The surface this nanobody covers, on an HTH OST-type domain-containing protein from Pseudomonadota, consists of helices beside a short strand and a threonine-rich loop.

Target: MIDANIPRLAVFIDGDNVSAAYAEVILEEIASFGEISLRRIYGDFSSSRMNRWSDNQVQFGIVAQHVPSTTTGKNASDIALVIDAIDQLHSGLYDGFFIVSSDGDYTRLAHRIREEGVHVYGIGERKTPEAFRMACKRFIYIENLLPKAEDAKTGPAVEKADLNFAYNRIRTALRAVNDGNGEVHLSQVVQELNKRYPDFDPRSFGKKRLLELIEEISKFKVTKQGNVVFVQEKVKQK

Starting nanobody: QVQLQESGGGLVQAGGSLRLSCAASGSISDDDVVGWYRQAPGKQREFVAISFKGELTYAGSVKGRFTISRDNAKNTVYLQMNSLEPEDTAVYYCNVFKDWDVYWGQGTQVTVSA

Here is the predicted structure of the unmutated complex.
């Protein structure tokens, strides 16, 4: 194994719209995608919301860009983030960009990064604009990264309507890659789900892995052949 | 596609003033973001001022002392720097964000002596 390249990642944090309490879990999640070579946060550090980000700058090596808020409803820190991201895109140094924001609409930025053939990923809370989430290669909900989400998930948290939502998305992906006989490699289902639904995540349904979620949905059949897993829609027999 | 050239830097005593100019080779409109950044030795380039659709934003360290302005008819951006302090010593860069691309000038040195 010679010349294995770990993806180099640039991380841009919209600090006015992301709590500093999430810094560690966010950076740990991003690190699973590659090596974080650049970490920058943008925001108005005179606000109380930003006070805790000052502590995180030292602890996590995050470079801060202070941009005072305006009274006109426009967010100058969003502009500064976008300019810096485009500048770094032109450097050619990074394989992937993470945009961390719960409320900003970075749809145009995401499209611009993808036009250069660079991966763009989003991380934010569920309130993040849909257009931005769908513009990303993957979008990760902060709610799925919090420790208590894993511990809280045996009870009533997964409603029947939520499982219907999961079923419909998985079924659509399965049918899109089905080659006629109904069985599809699990890995193909994962790839198609990510392609169609960047924000689809088994953790939203209380499961760590897609296979575990599929096994909970009675309309699917799972078949294991050695180390390979297949999935198909069940057909009622007469 | 847009070329930027700064001028007006130099040596000035603390408490003095300088006016920087940035000439652009292409047209600049209010829809374009223009700004000034600076880089002191051993530090990363930092935000100084931005102008976008009539809104002006300044770094806290320069607010009240520096004024960004623009003359779109002349394709020129200005930075008026008053009450200069030694901590303002840096290379100052003009910046334009236009049509989802970023353009930088070559920079002009500002040195503020005690």
């Amino acid at each position: 194994m010679i010349d294995a390249n770990i993806p180099r990642l640039a991380v841009f944090i919209d600090g006015d719209n992301v709590s500093a309490a999430y810094a560690e879990v966010i950076l740990e999640e991003i690190a699973s995608f590659g090596e974080i070579s650049l970490r920058r946060i943008y925001g108005d550090f005179s606000s109380s919301r930003m006070n805790r980000w000052s502590d995180n700058q030292v602890q996590f090596g995050i470079v801060a860009q202070h941009v005072p808020s305006t009274t006109t409803g426009k967010n100058a820190s969003d502009i500064a983030l976008v300019i810096d991201a485009i500048d770094q895109l032109h450097s050619g140094l990074y394989d992937g960009f993470f945009i961390v924001s719960s409320d900003g609409d970075y749809t145009r930025l995401a499209h611009r990064i993808r036009e250069e053939g660079v991966h763009v990923y989003g991380i934010g809370e569920r309130k993040t604009p849909e257009a931005f989430r769908m513009a990303c290669k993957r979008f990760i909900y902060i709610e799925n990264l919090l420790p208590k989400a894993e511990d809280a998930k045996t009870g009533p948290a997964v409603e029947k309507a939520d499982l219907n939502f999961a079923y419909n998305r998985i079924r659509t992906a399965l049918r899109a890659v089905n080659d006629g006989n109904g069985e599809v490699h699990l890995s193909q289902v994962v790839q198609e789900l990510n392609k169609r639904y960047p924000d689809f995540d088994p953790r939203s349904f209380g499961k760590k892995r897609l296979l575990e979620l599929i096994e909970e949905i009675s309309k699917f059949k799972v078949t294991k052949q050695g180390n390979v897993v297949f999935v198909q829609e069940k057909v009622k027999q007469k | 596609q847009v070329q930027l050239q700064e001028s007006g830097g130099g040596l000035v005593q603390a408490g003095g003033s300088l006016r920087l100019s940035c000439a652009a080779s292409g047209s600049i409109s209010d829809d374009d973001v223009v700004g000034w950044y600076r880089q002191a030795p051993g530090k990363q380039r930092e935000f100084v001022a931005i102008s976008f659709k009539g809104e002006l934003t300044y770094a806290g360290s320069v607010k009240g002392r520096f004024t960004i302005s623009r003359d779109n008819a002349k394709n020129t951006v200005y930075l008026q720097m008053n009450s200069l302090e030694p901590e303002d010593t840096a290379v100052y860069y003009c910046n334009v964000f236009k049509d989802w691309d970023v353009y930088w000038g070559q920079g002009t040195q500002v040195t503020v002596s005690a």

Numbering runs sequentially along each chain, and substitutions are always in the binder. Every structure and binding outcome here is a prediction, with no measurement behind it. The parent is the best design so far.

## Mutant 1

Problem: Is F52->M + E55->Y + F97->W + D101->W predicted to bind more strongly or weakly than the parent?

Solution: Far more weakly, with no reliable pose. In the parent, CDR2's E55 hydrogen-bonds to target T72 and CDR3's D101 forms a salt bridge with target R112. Removing these carboxylates while adding bulk may be costly. The starting design stays.

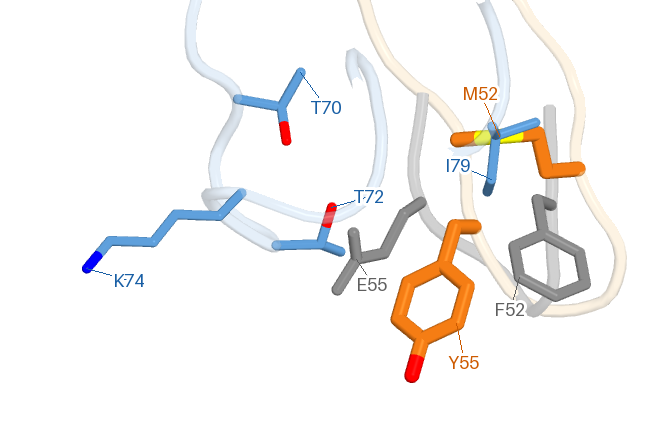
E55->Y and F52->M near target T72 and I79, with old side chains gray, new ones orange and target residues blue. In every panel, a dashed line is a polar contact in that particular model; the text counts only contacts that most of the models share.

## Mutant 2

Problem: Does E55->N + T57->N + F97->L + D101->R improve predicted recognition of the target?

Solution: No, it worsens sharply, and the pose is uncertain. Arginine puts positive charge where D101 pairs with target R112, so repulsion is plausible, though no substitution is tested alone.

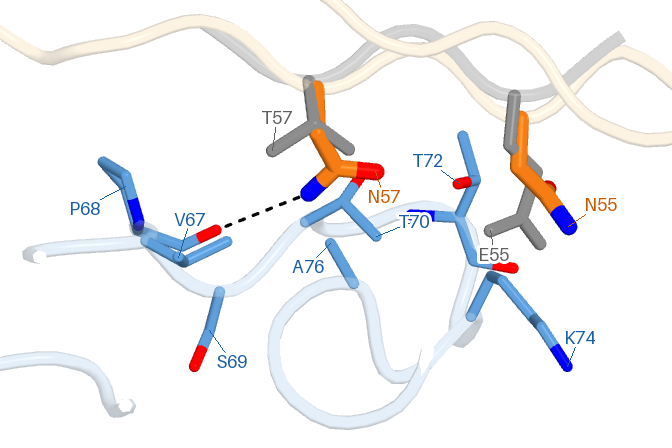
T57->N and E55->N near target T70, T72 and A76.

## Mutant 3

Problem: Would F52->T + T57->E + D101->S + V102->I be worth keeping?

Solution: No, predicted binding falls steeply, without a dependable pose. Threonine offers target I79 less nonpolar surface than F52, glutamate brings charge toward target A76, and serine cannot form D101's salt bridge. Any could contribute.

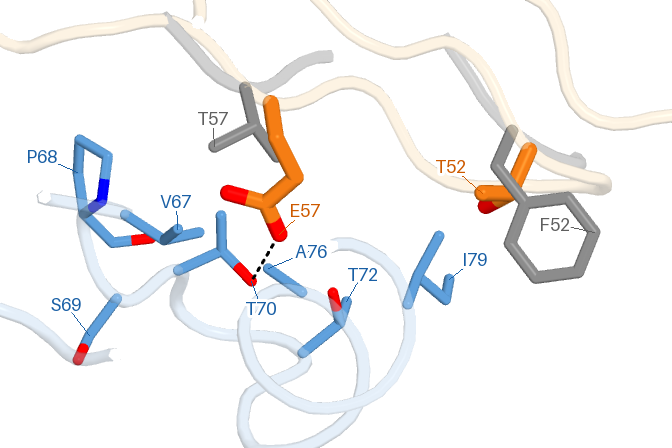
T57->E and F52->T near target A76 and I79.

## Mutant 4

Problem: Does E55->W + Y58->S + N95->W improve complementarity?

Solution: No, modelled binding is far worse and the placement unreliable. Binder Y58 and N95 only graze target P68 and I83, respectively. The tryptophans may be too bulky, and one also replaces a hydrogen-bonding glutamate.

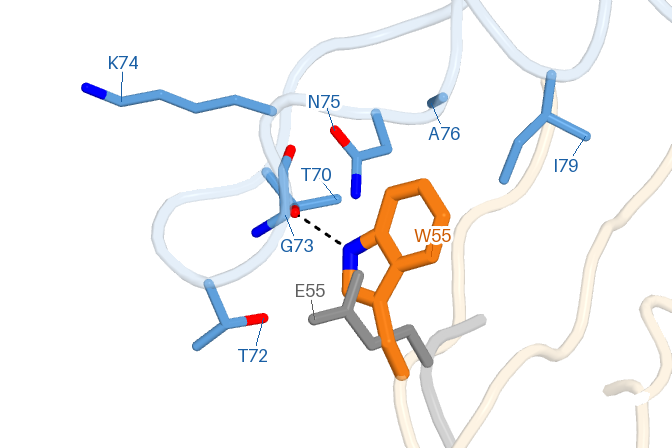
E55->W near target T70, T72 and K74.

## Mutant 5

Problem: Does Y58->D + A59->I + W100->M hurt or help predicted binding?

Solution: It helps, and this becomes the parent. In CDR3, W100 lies against target V82, R108 and L109. M100 trades V82 for packing on R112 and keeps the backbone hydrogen bond to it; a flexible chain may suit the arginines' aliphatic stems.

In CDR2, D58 and I59 only brush the target, while framework F47 gains contact with target V67. The credit cannot be divided.

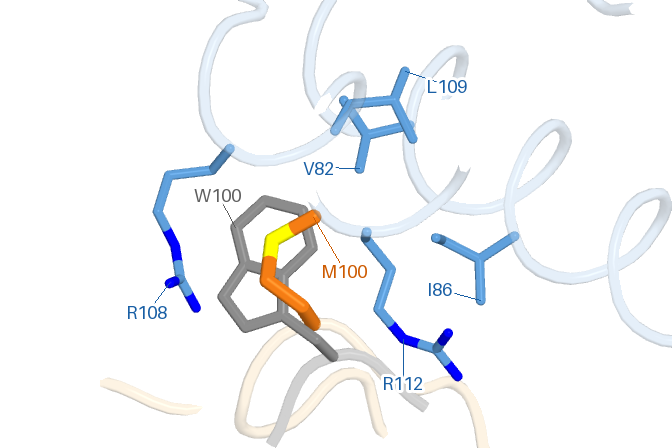
W100->M among target V82, R108, L109 and R112.

## Mutant 6

Problem: Is the F97->L variant expected to be a stronger or weaker binder?

Solution: Stronger, and it is carried forward. F97 contacts target V82 and I83; L97 keeps I83, while binder M100 takes up V82. The smaller side chain may let CDR3 settle better, despite losses elsewhere, including D101's hydrogen bond to target H90. Mutant 2 also carries this leucine, so a failed combination can hide a useful substitution.

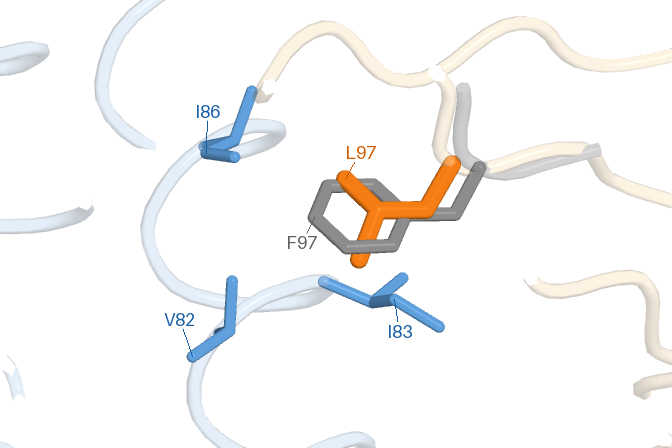
F97->L beside target V82, I83 and I86.

## Mutant 7

Problem: Does F52->I + T57->I + L97->V give better predicted recognition?

Solution: No, much worse. I52 adds contact with target K74 and A76, I57 with P68 and T70, and V97 still meets I83. However, binder F47 loses target V67, binder I50 loses target I79, and M100 loses its backbone hydrogen bond. The β-branched side chains may shift the binder, a cost that new polar contacts elsewhere do not offset.

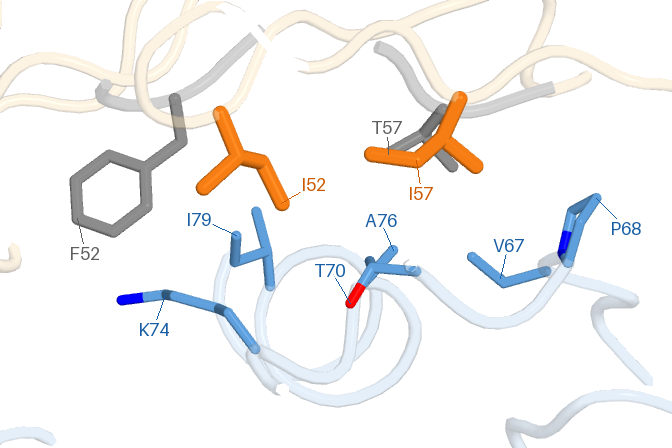
T57->I and F52->I near target P68, T70, A76 and I79.

## Mutant 8

Problem: If E55->H were adopted, would it be worth keeping?

Solution: Not especially; predicted binding barely changes, and the parent stays. Here E55 forms a salt bridge with target K74, whereas H55 has no lasting contact. That bridge seems to contribute little, perhaps because water competes for the charges.

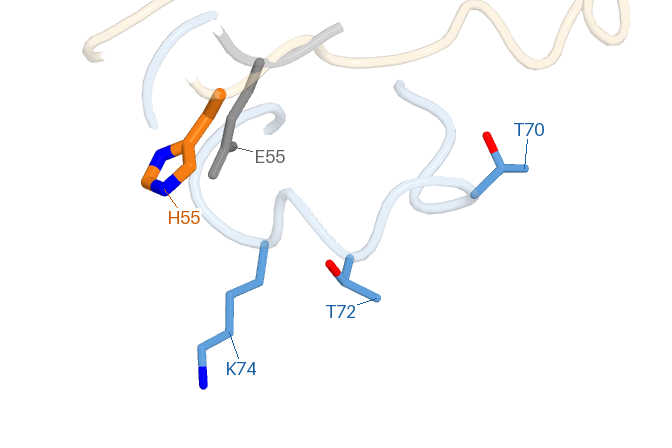
E55->H near target T70, T72 and K74.

## Mutant 9

Problem: Does D58->R improve the fit at the interface?

Solution: No, computed binding worsens. D58 only skims target P68, and R58 makes no persistent contact. So small a contact change does not explain the result.

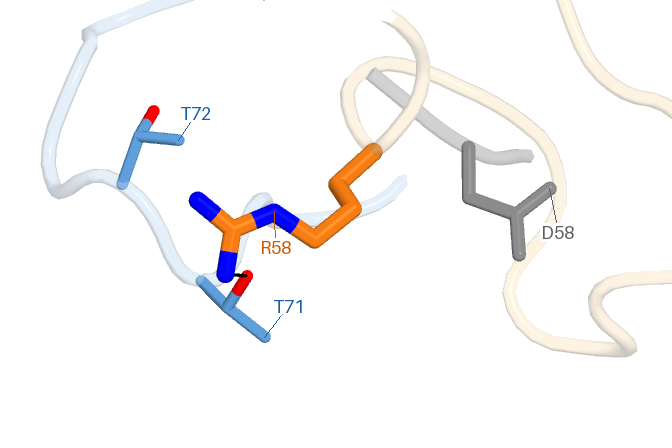
D58->R with target T71 and T72, the old binder superimposed on the new pose.

## Mutant 10

Problem: Does I50->S + F52->L + N95->G hurt or help?

Solution: It hurts predicted binding greatly. CDR2's I50 and F52 both rest against target I79; S50 loses touch and L52 barely reaches it. G95 also gives up a light contact with target I83. Uncovering this hydrophobic helix face is a likely cause.

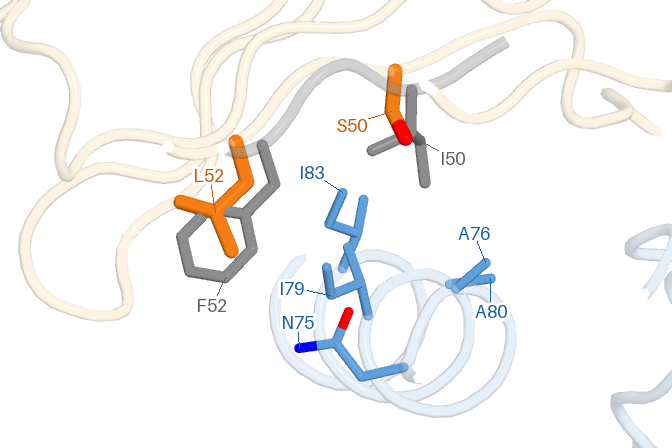
I50->S and F52->L opposite target I79, A80 and I83.

## Mutant 11

Problem: Is the N95->Q variant modelled as stronger or weaker than the parent?

Solution: Weaker. The longer glutamine presses against target I83, which asparagine only grazes, and binder T57 gains target T70. Burying a polar amide against isoleucine may cost more than the packing returns.

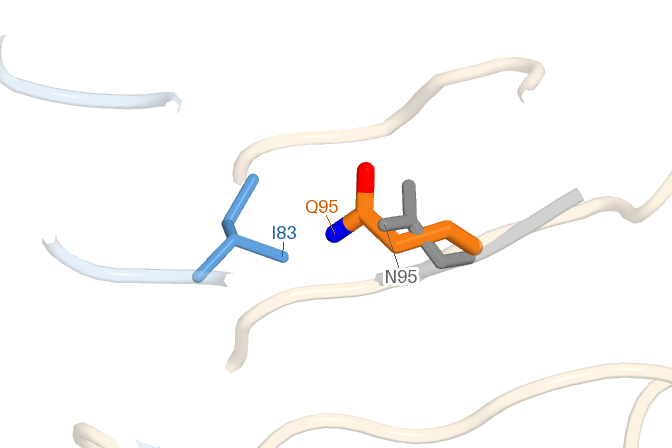
N95->Q beside target I83.

## Mutant 12

Problem: Does I50->F + F52->H + K53->N + L56->V confer improved recognition?

Solution: Yes, predicted recognition improves, giving a new parent. Where I50 meets target I79, the broader F50 spans I79, A80 and I83. Unlike L56, V56 rests against target T71, and their backbones hydrogen-bond.

H52 largely withdraws from I79, and position 53 stays clear of the target. Better helix coverage and loop pairing are plausible reasons, though neither is isolated.

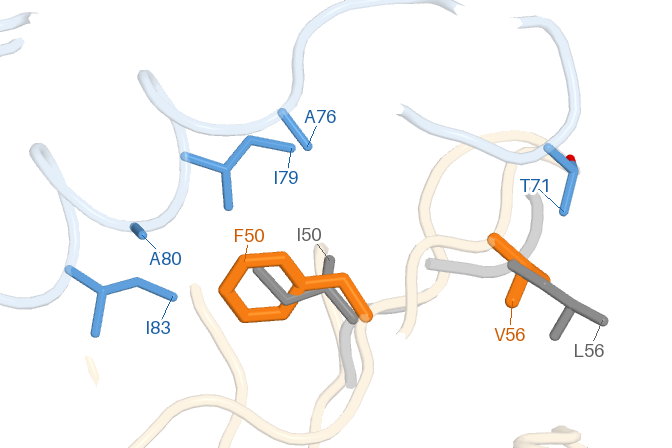
I50->F and L56->V with target T71, I79, A80 and I83.

## Mutant 13

Problem: Would N95->I + D99->Y + D101->F be worth adopting?

Solution: No, expected binding declines. I95 packs against target I83, and Y99, like D99, hardly reaches target R108. F101 replaces the salt bridge to target R112 with packing, while binder E55 and V56 lose contacts on the target loop. The added nonpolar contact apparently cannot compensate.

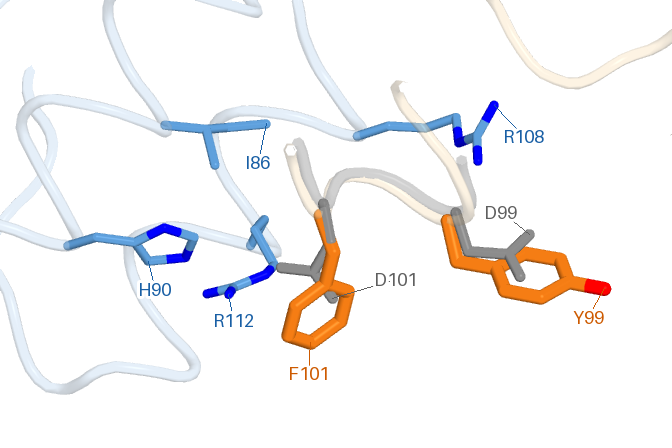
D101->F and D99->Y near target H90, R108 and R112.

## Mutant 14

Problem: Does V102->M improve complementarity with the target?

Solution: No, predicted binding worsens. Both side chains contact target I83 and I86, but with methionine, binder L97 loses target V82 and I83. The longer chain probably crowds its CDR3 neighbour.

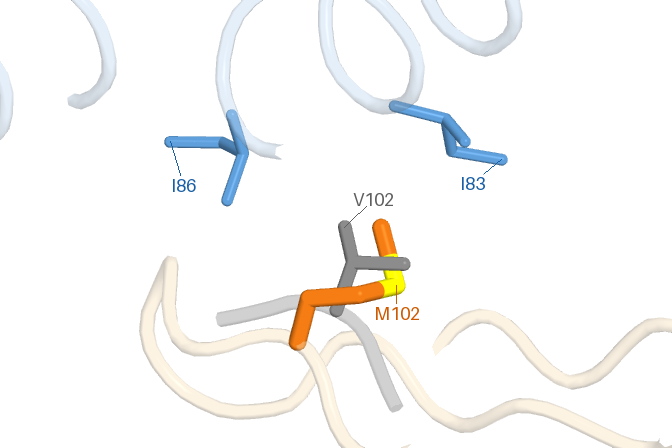
V102->M against target I83 and I86.

## Mutant 15

Problem: Does V56->I + T57->K + V102->I hurt or help modelled binding?

Solution: It hurts. K57 additionally reaches target I79, and I102 reaches D87. But I56 loses valine's packing and backbone hydrogen bond with target T71, and binder E55 and F47 shed loop contacts too. Larger side chains may be prying CDR2 off the target loop.

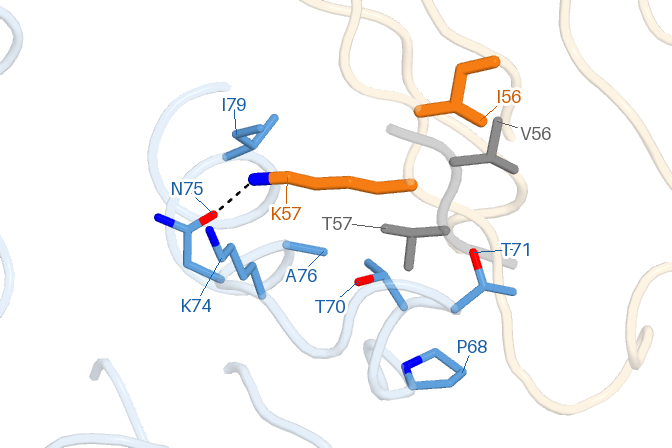
T57->K and V56->I near target T70, T71, A76 and I79.

## Mutant 16

Problem: Is F50->V + E55->H + T57->N + L97->P predicted to be stronger or weaker?

Solution: Far weaker, with no trustworthy pose. Valine cannot match F50's reach across the target helix, proline may distort CDR3, and the residues meeting target T70, T72 and A76 change too. No single cause can be assigned.

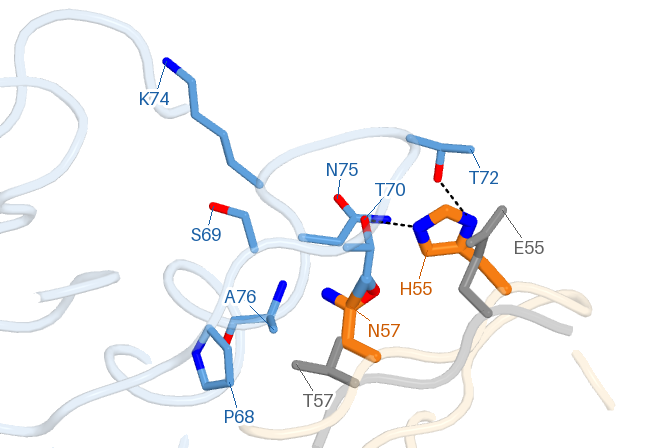
T57->N and E55->H near target T70, T72 and A76.

## What the target wants

The best design is mutant 12, which also carries the substitutions of mutants 5 and 6. It is predicted to bind far better than the start, with a confidently modelled interface.

Final nanobody: QVQLQESGGGLVQAGGSLRLSCAASGSISDDDVVGWYRQAPGKQREFVAFSHNGEVTDIGSVKGRFTISRDNAKNTVYLQMNSLEPEDTAVYYCNVLKDMDVYWGQGTQVTVSA

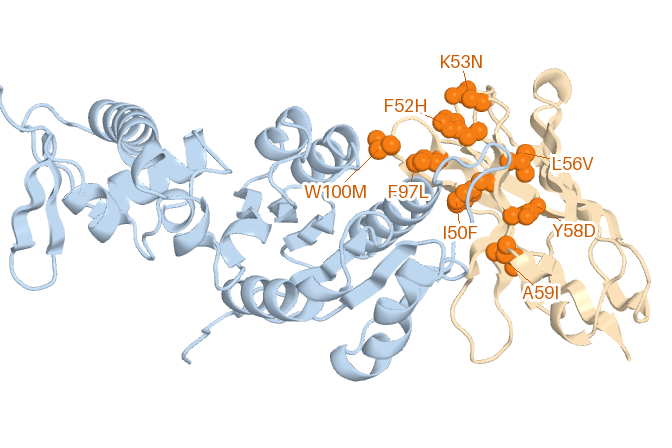
The final complex, target pale blue and binder pale orange, with side chains that differ from the start as orange spheres.

The predictions favor well-sized hydrophobic side chains over the target's I79, V82, I83 and I86. In the binder, that means V33, a broad F50, leucine rather than phenylalanine at 97, and a compact V102. Flexible M100 extends this coverage to target R108, L109 and R112.

Around that core, the favored design pairs binder D101 with target R112, and framework R45 and W104 with target D87. Binder F47 covers target V67 and P68, while small V56 and T57 lie along the target loop, with a backbone hydrogen bond from V56 to target T71. Binder E55 also meets this loop, though histidine is tolerated in an earlier parent.

The predictions argue against the binder substitutions D58->R, N95->Q and V102->M, and, less directly, against shrinking position 50 or removing the charge at 101. Extra contact at one position is a poor bargain when it loosens established contacts elsewhere.